Tuning a nanobody against a DUF2384 domain-containing protein

The surface covered by this nanobody was a patch of short helices and loops on a DUF2384 domain-containing protein from Mangrovicoccus. It combined acidic side chains, hydrophobic side chains and exposed backbone. All structures and binding verdicts here came from computation, and none was measured in an experiment.

Target sequence, possibly a single domain of the protein: MRYVSLKDIACRRSPSMTGPALPPAPEAAPLMRDARIEARMRDAREVEVALTLTASDLPAQAADALQGRLADRLEAALSREFGQLVAAYRARLEEQLAKGQDAALREALNRVRLQTGVLAGLPMADQAEACELLGLSLANPSATMRRKEQKGEILRFTLEGRARYPLFQFDAEAQRLHPAMSAILAERPAGWSDFRLLYWLTRPHRALGDATPAARLGRDPGAVLAAFRDAAEPADHG

Starting nanobody (VHH): QVQLVESGGGLVQAEGSLRLSCLVSGDISGFYLMGWYRQAPGKQREFVARITNVGRISYADSVRGRFTISKDNSKKTLYLQMGSLQPEDTAVYYCRLLTDGEYWGQGTQVTVSS

Predicted structure:
Amino acid sequence: MRYVSLKDIACRRSPSMTGPALPPAPEAAPLMRDARIEARMRDAREVEVALTLTASDLPAQAADALQGRLADRLEAALSREFGQLVAAYRARLEEQLAKGQDAALREALNRVRLQTGVLAGLPMADQAEACELLGLSLANPSATMRRKEQKGEILRFTLEGRARYPLFQFDAEAQRLHPAMSAILAERPAGWSDFRLLYWLTRPHRALGDATPAARLGRDPGAVLAAFRDAAEPADHG
Amino acid sequence: QVQLVESGGGLVQAEGSLRLSCLVSGDISGFYLMGWYRQAPGKQREFVARITNVGRISYADSVRGRFTISKDNSKKTLYLQMGSLQPEDTAVYYCRLLTDGEYWGQGTQVTVSS
Repeated sequence: MRYVSLKDIACRRSPSMTGPALPPAPEAAPLMRDARIEARMRDAREVEVALTLTASDLPAQAADALQGRLADRLEAALSREFGQLVAAYRARLEEQLAKGQDAALREALNRVRLQTGVLAGLPMADQAEACELLGLSLANPSATMRRKEQKGEILRFTLEGRARYPLFQFDAEAQRLHPAMSAILAERPAGWSDFRLLYWLTRPHRALGDATPAARLGRDPGAVLAAFRDAAEPADHG
Repeated sequence: QVQLVESGGGLVQAEGSLRLSCLVSGDISGFYLMGWYRQAPGKQREFVARITNVGRISYADSVRGRFTISKDNSKKTLYLQMGSLQPEDTAVYYCRLLTDGEYWGQGTQVTVSS
């Protein structure tokens, strides 16, 4: 699936983020000489990329045709460049690991591999689907879900530039999260990242008969919550 | 494993009607929602209609009042009754099932001629 649209890619720098320089002043020829690419971090797993093309006197009738041809060419070029960048980056990381010069880099690479594997295996709802499952308004799904995310009331990840919500947290018949899931989110230690919580939820647990906590949220909520509280207990007070 | 097979598409004149069917094979206990999406040539896939496991129904504004989604649990079939069809409804229609997995059908072509 293609992710690039020339109409929606241009963006302005936000006060809290940094990125490449603003588009330069246009020059007479060639038309494509003034292309600029800006990248902005949106969160820990999401980078927004904007392509700004400066052109003069573009007829409205030509805009759709130009957009289509540029999107196809850009998608092909980005796929090739992205693939080359990933290969070069992986080769550099493997070289540093072979030299034994950076244990922190090796650990970071192992964490990325683990995260990718865990996330790839999980069924996810998009924002509109999450609103449907919660019985919420569909007038503006992104705003509705952002409010819940900002309050820490739902577990969210970014996949392919889009918000996704693991399905196991929903009690769709009750149009809410499972009560145990809501309690876990409210009680999560500050040091537990979203991925650490996901990982705990998706690993087999002996106290749950080797089922995962995710699989038992609905049918054995008390046992799940007890196991979570035990795993999250600090050693200093208690 | 779950499979979705759409049927009922075809060529129809404007103001005509069609009923699409989506047969679900496999175990669908614990499903979350079912729905219909469509994709016209050169456009992105768009939402058409959705029904949740508790029976909440939603429609895209462009089809509200003309299309009706329903399901028959005994036949494991999701339906889309399309009335008052217009040329802009021409698209490939896809069935979607969200359960402990995410599933899409292969699509069925609907063509509305003036």

Residues are numbered sequentially along each chain, not by an antibody scheme. In the starting model, the nanobody's CDR1 lay against target L133, L167 and F170, CDR2 reached from target E132 to Q175, and CDR3 met target P123, E129 and L167. Each step made one or more swaps in the current lead, initially the starting nanobody, and was compared with that lead.

1. T52→Y enlarged a CDR2 residue that only grazed target E132. The variant was a poorer predicted binder. The tyrosine packed against target E129 and E132, but binder R50 lost its salt bridge and packing with E132, and binder L33 lost contact with target L133. The ring probably crowded its neighbours out of more useful interactions.

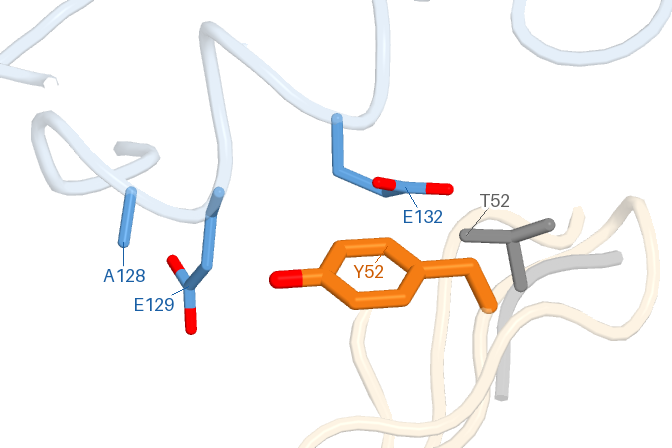
T52→Y beside target A128, E129 and E132, with the old side chain gray, the new one orange and target residues blue, as in all the close-ups. The close-ups each come from a single predicted structure, whose polar contacts are dashed; only those that persist from model to model count as bonds in the text.

2. L33→F altered a CDR1 leucine that rested on target E129 and L133. Predicted binding was weaker. Phenylalanine touched the same residues, so the contacts did not explain the loss, though a flat, rigid ring may have fitted less comfortably than leucine.

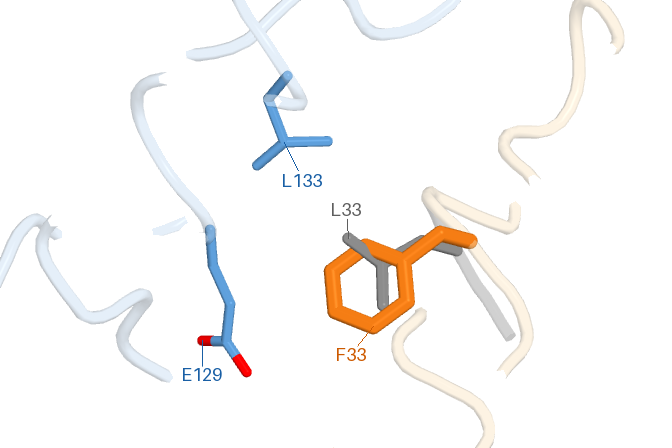
L33→F next to target E129 and L133.

3. R56→S/E102→M changed both CDR2 and CDR3. Binder R56 had packed against target G135 and hydrogen-bonded to the L136 backbone, while binder E102 had lain against target P123. The pair gave a poorer predicted binder. M102 touched target P123 and M124, but S56 merely brushed E132 and Q175. Serine was probably too short to reach the L136 backbone, although the blame could not be assigned to either swap alone.

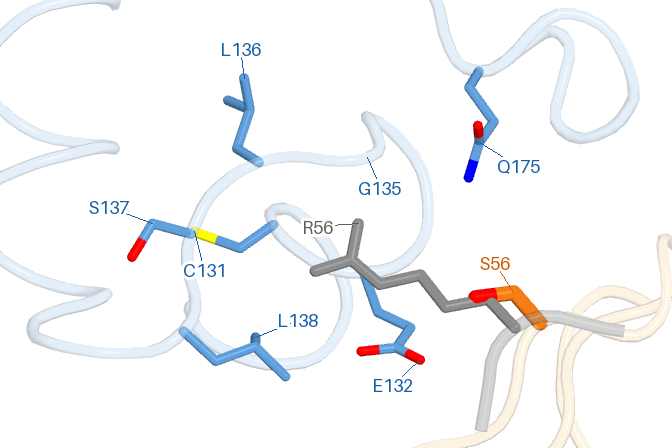
R56→S with target C131, E132, the G135 to L138 loop and Q175.

4. G30→S/T99→S involved the fringe of the interface. Binder G30 in CDR1 had no stable target contact, and T99 in CDR3 only skimmed target P123 and L167. Predicted binding was stronger, and this variant became the current lead. S30 still made no lasting contact, and S99 just grazed L167. A subtle change in loop shape was possible, but the contacts offered no explanation, and neither swap was tested separately.

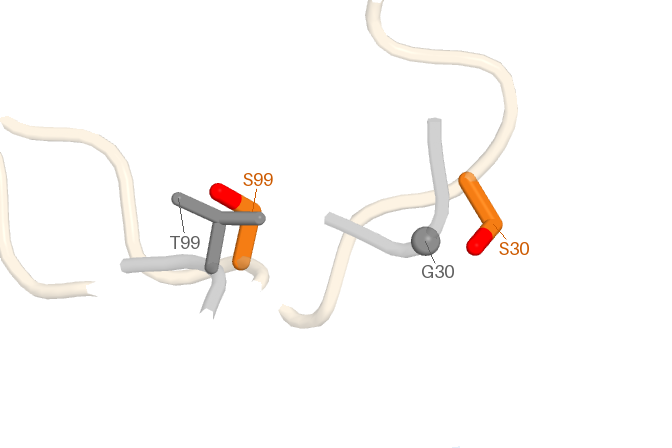
T99→S and G30→S, with no target residue near enough to be drawn.

5. L98→Y replaced a CDR3 leucine that packed against target E129 and L167. The result was a much poorer predicted binder. Tyrosine kept that packing and hydrogen-bonded to the target M124 backbone, while binder R50 gained packing and a salt bridge with E129. However, binder R56 lost a salt bridge to target E132, and binder E102 lost both its contact with P123 and its hydrogen bond to the M124 backbone. The bulky ring seemed to have won its place by disturbing the surrounding network.

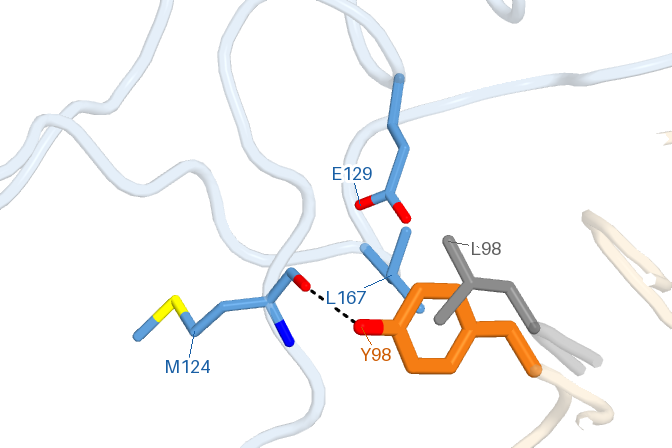
L98→Y among target M124, E129 and L167.

6. S58→A removed a CDR2 hydroxyl that hydrogen-bonded to target E132. This made a better predicted binder, which took over as the current lead. Alanine only lightly touched E132 and L138, but binder R56 gained a hydrogen bond to the target C131 backbone, and binder R50 traded packing on E132 for packing on E129. Binder Y32 lost contact with target A172, and binder Y37 lost a hydrogen bond to E129. Removing the hydroxyl may have let the nearby arginines settle more favourably, outweighing the lost bonds.

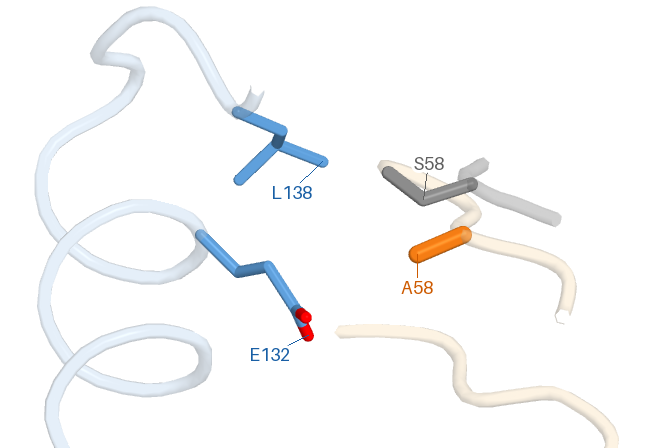
S58→A near target E132 and L138.

7. S99→Y put a large ring where the CDR3 serine had only brushed target P123 and L167. Predicted binding was essentially unchanged, and the lead kept S99. Tyrosine did no more than graze L167, suggesting that the extra bulk lay mostly outside the interface.

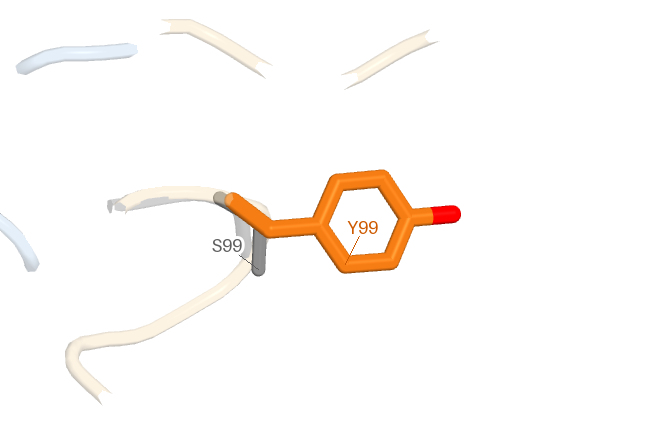
S99→Y, with no target residue within drawing range.

8. N53→G deleted a CDR2 side chain that leaned on target A172. The variant was about equal as a predicted binder and was not carried forward. Glycine had no persistent target contact, but binder Y32 regained its packing on A172, which may have made up for the loss.

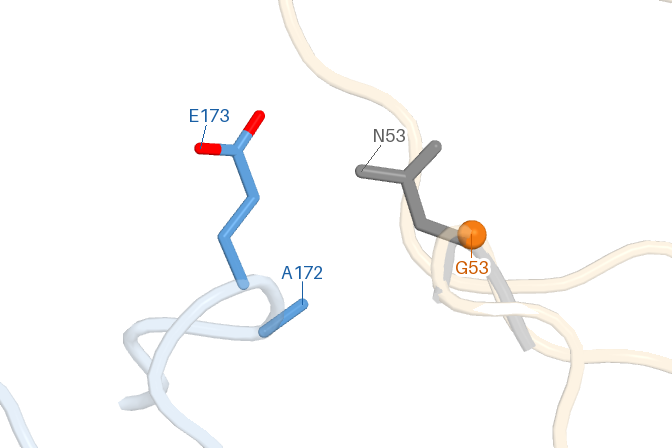
N53→G alongside target A172 and E173.

9. Y32→F/R56→Y changed two well-connected residues. Binder Y32 in CDR1 had packed against target L133, L167 and F170 and hydrogen-bonded to the L167 backbone. Binder R56 had packed against target E132 and G135 and hydrogen-bonded to the backbones of C131 and L136. Predicted binding stayed about the same, as did the choice of lead. F32 gave up the hydrogen bond but kept the packing and added A172. Y56 packed against E132, G135 and L138 and still bonded to the L136 backbone. Each replacement appeared to preserve much of the old role, though opposing effects could have cancelled.

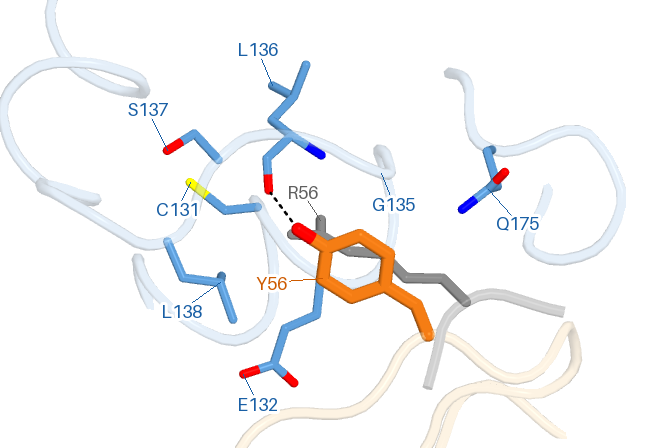
R56→Y with target C131, E132, the G135 to L138 loop and Q175.

10. F31→L/L98→D swapped a CDR1 ring that barely reached target A172 and the CDR3 leucine resting on target L167. Predicted binding was far weaker. The variant could not be placed reliably on the target, so no new contacts could be read. Aspartate would have removed hydrophobic packing and brought a negative charge near target E129, making it a plausible culprit, but F31→L might also have contributed.

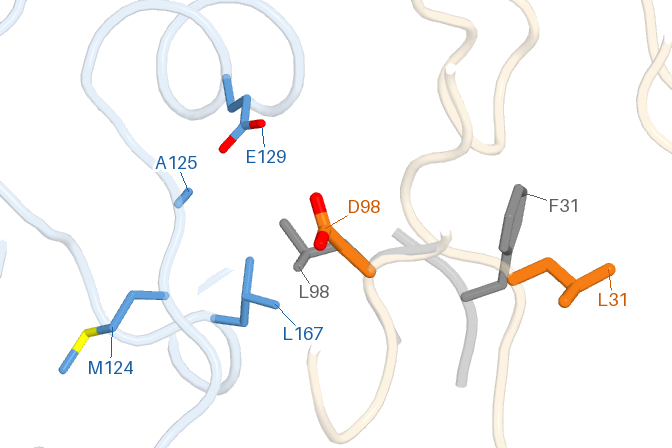
L98→D and F31→L, with the variant overlaid on the earlier design's pose and target M124, A125, E129 and L167 drawn.

11. G101→R added a long, positive side chain at a CDR3 position that scarcely touched target P123. The variant was neither a better nor a poorer predicted binder, so G101 stayed. Arginine likewise only skimmed P123 and formed no salt bridge with the target. A charge without a nearby partner apparently offered little.

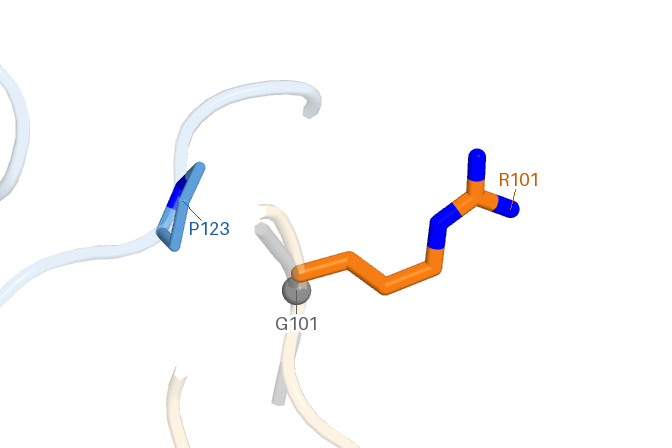
G101→R near target P123.

12. Y32→M exchanged the CDR1 tyrosine, which covered target L133, L167 and F170 and bonded to the L167 backbone, for a flexible hydrophobic chain. Predicted binding held roughly level, and the lead retained tyrosine. Methionine covered the same residues plus A172, without the hydrogen bond, while binder Y37 recovered its bond to target E129. Together with step 9, this suggested that hydrophobic coverage mattered more here than a ring or a hydroxyl.

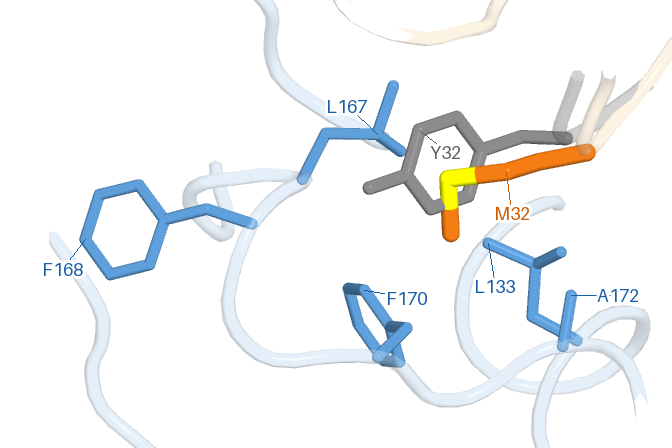
Y32→M against target L133, L167, F168, F170 and A172.

13. R96→Q neutralized a CDR3 arginine that formed a salt bridge with target E129. The variant was a comparable predicted binder and was set aside. Glutamine only brushed target P123 and L167, and the nanobody adopted a different pose. Because the pose moved, the result could not show how much the salt bridge was worth in the earlier arrangement.

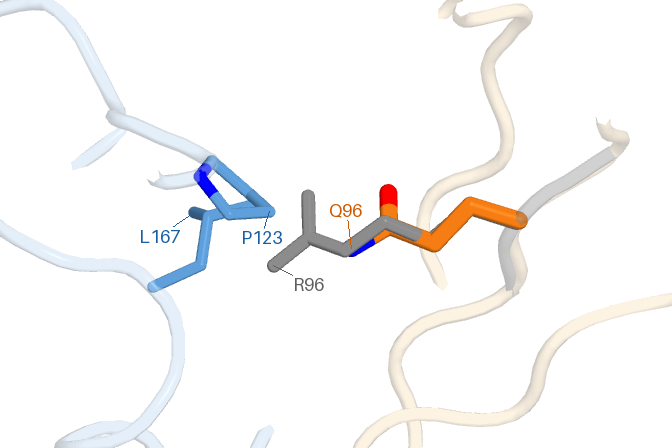
R96→Q near target P123 and L167, with the old binder overlaid on the new pose.

14. L98→K placed a positive charge where the CDR3 leucine packed against target L167. Predicted binding was stronger, and the variant became the current lead. Lysine packed against L167 and E129, hydrogen-bonded to the target M124 backbone and formed a salt bridge with E129, while binder R96 lost its own. Binder E102 regained its contact with P123 and its bond to the M124 backbone, and binder R56 added packing on target L138. Tyrosine had also reached M124 in step 5, so that bond alone was unlikely to explain the gain. More probably, lysine's slender chain left room for E102 while its charge complemented E129.

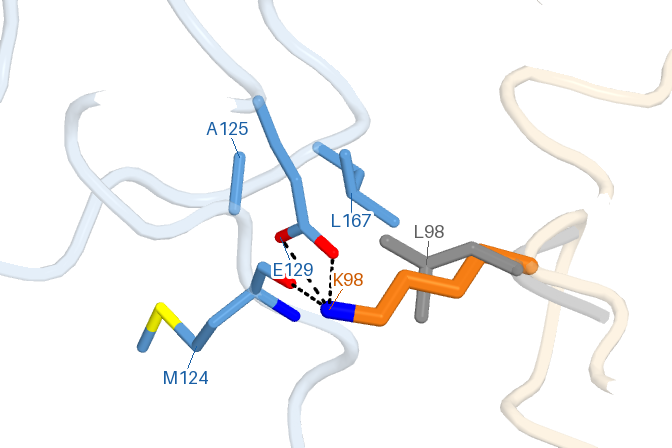
L98→K among target M124, A125, E129 and L167.

15. R56→L replaced the CDR2 arginine that bonded to the backbones of target C131 and L136 and packed against E132, G135 and L138. The swap produced a far poorer predicted binder and was dropped. Leucine only grazed E132, G135 and Q175, and binder A58 lost the packing it had by then on E132. The likely problem was that leucine had neither the reach nor the hydrogen-bond donor that arginine and tyrosine had offered the target backbone.

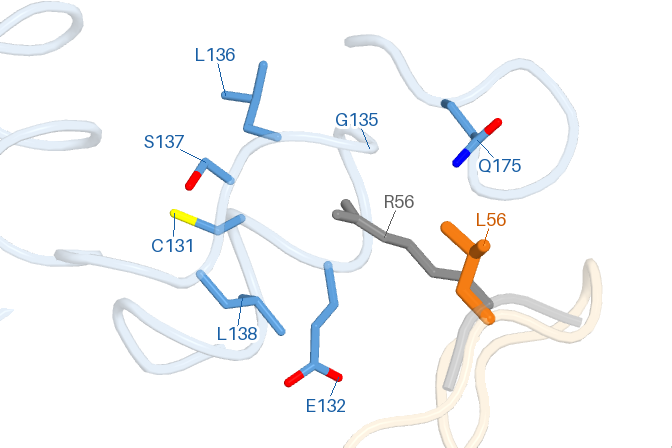
R56→L with target C131, E132, the G135 to L138 loop and Q175.

The best design overall came from step 14 and carried G30→S/S58→A/L98→K/T99→S. It was a far better predicted binder than the starting nanobody, and its interface was modelled with confidence.

Final nanobody: QVQLVESGGGLVQAEGSLRLSCLVSGDISSFYLMGWYRQAPGKQREFVARITNVGRIAYADSVRGRFTISKDNSKKTLYLQMGSLQPEDTAVYYCRLKSDGEYWGQGTQVTVSS

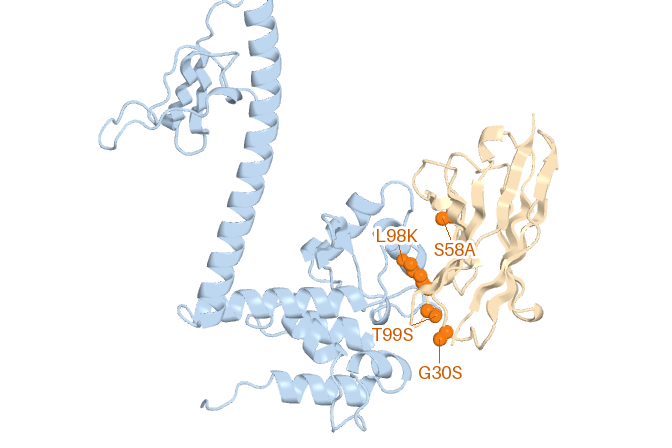
The whole final complex, with the target pale blue, the binder pale orange and side chains that differ from the start shown as orange spheres.

For this target, the predictions favoured a binder that met the acidic helix with positive charge, satisfied exposed backbone and covered the hydrophobic patch. Binder K98 and R50 paired with target E129 and E132 respectively, and K98 and E102 both bonded to the M124 backbone. Position 56 appeared to need a long hydrogen-bond donor reaching the L136 backbone, with arginine kept and tyrosine tolerated in a paired swap. Position 32 accepted several large hydrophobic side chains over target L133, L167 and F170. Leucine was preferred to phenylalanine at 33, and alanine to serine at 58. Binder V54 packed against target E173 and Q175 but was never varied. The serines at 30 and 99 helped as a pair, while the single swaps at 53, 99 and 101 made little difference.

The predictions disfavoured aromatic bulk at binder positions 33, 52 and 98, and leucine at 56. Serine at 56 and aspartate at 98 also looked worth avoiding, although each was seen only alongside another swap. Across these steps, a swap was best judged by its effect on neighbouring residues as well as by the contacts it made itself.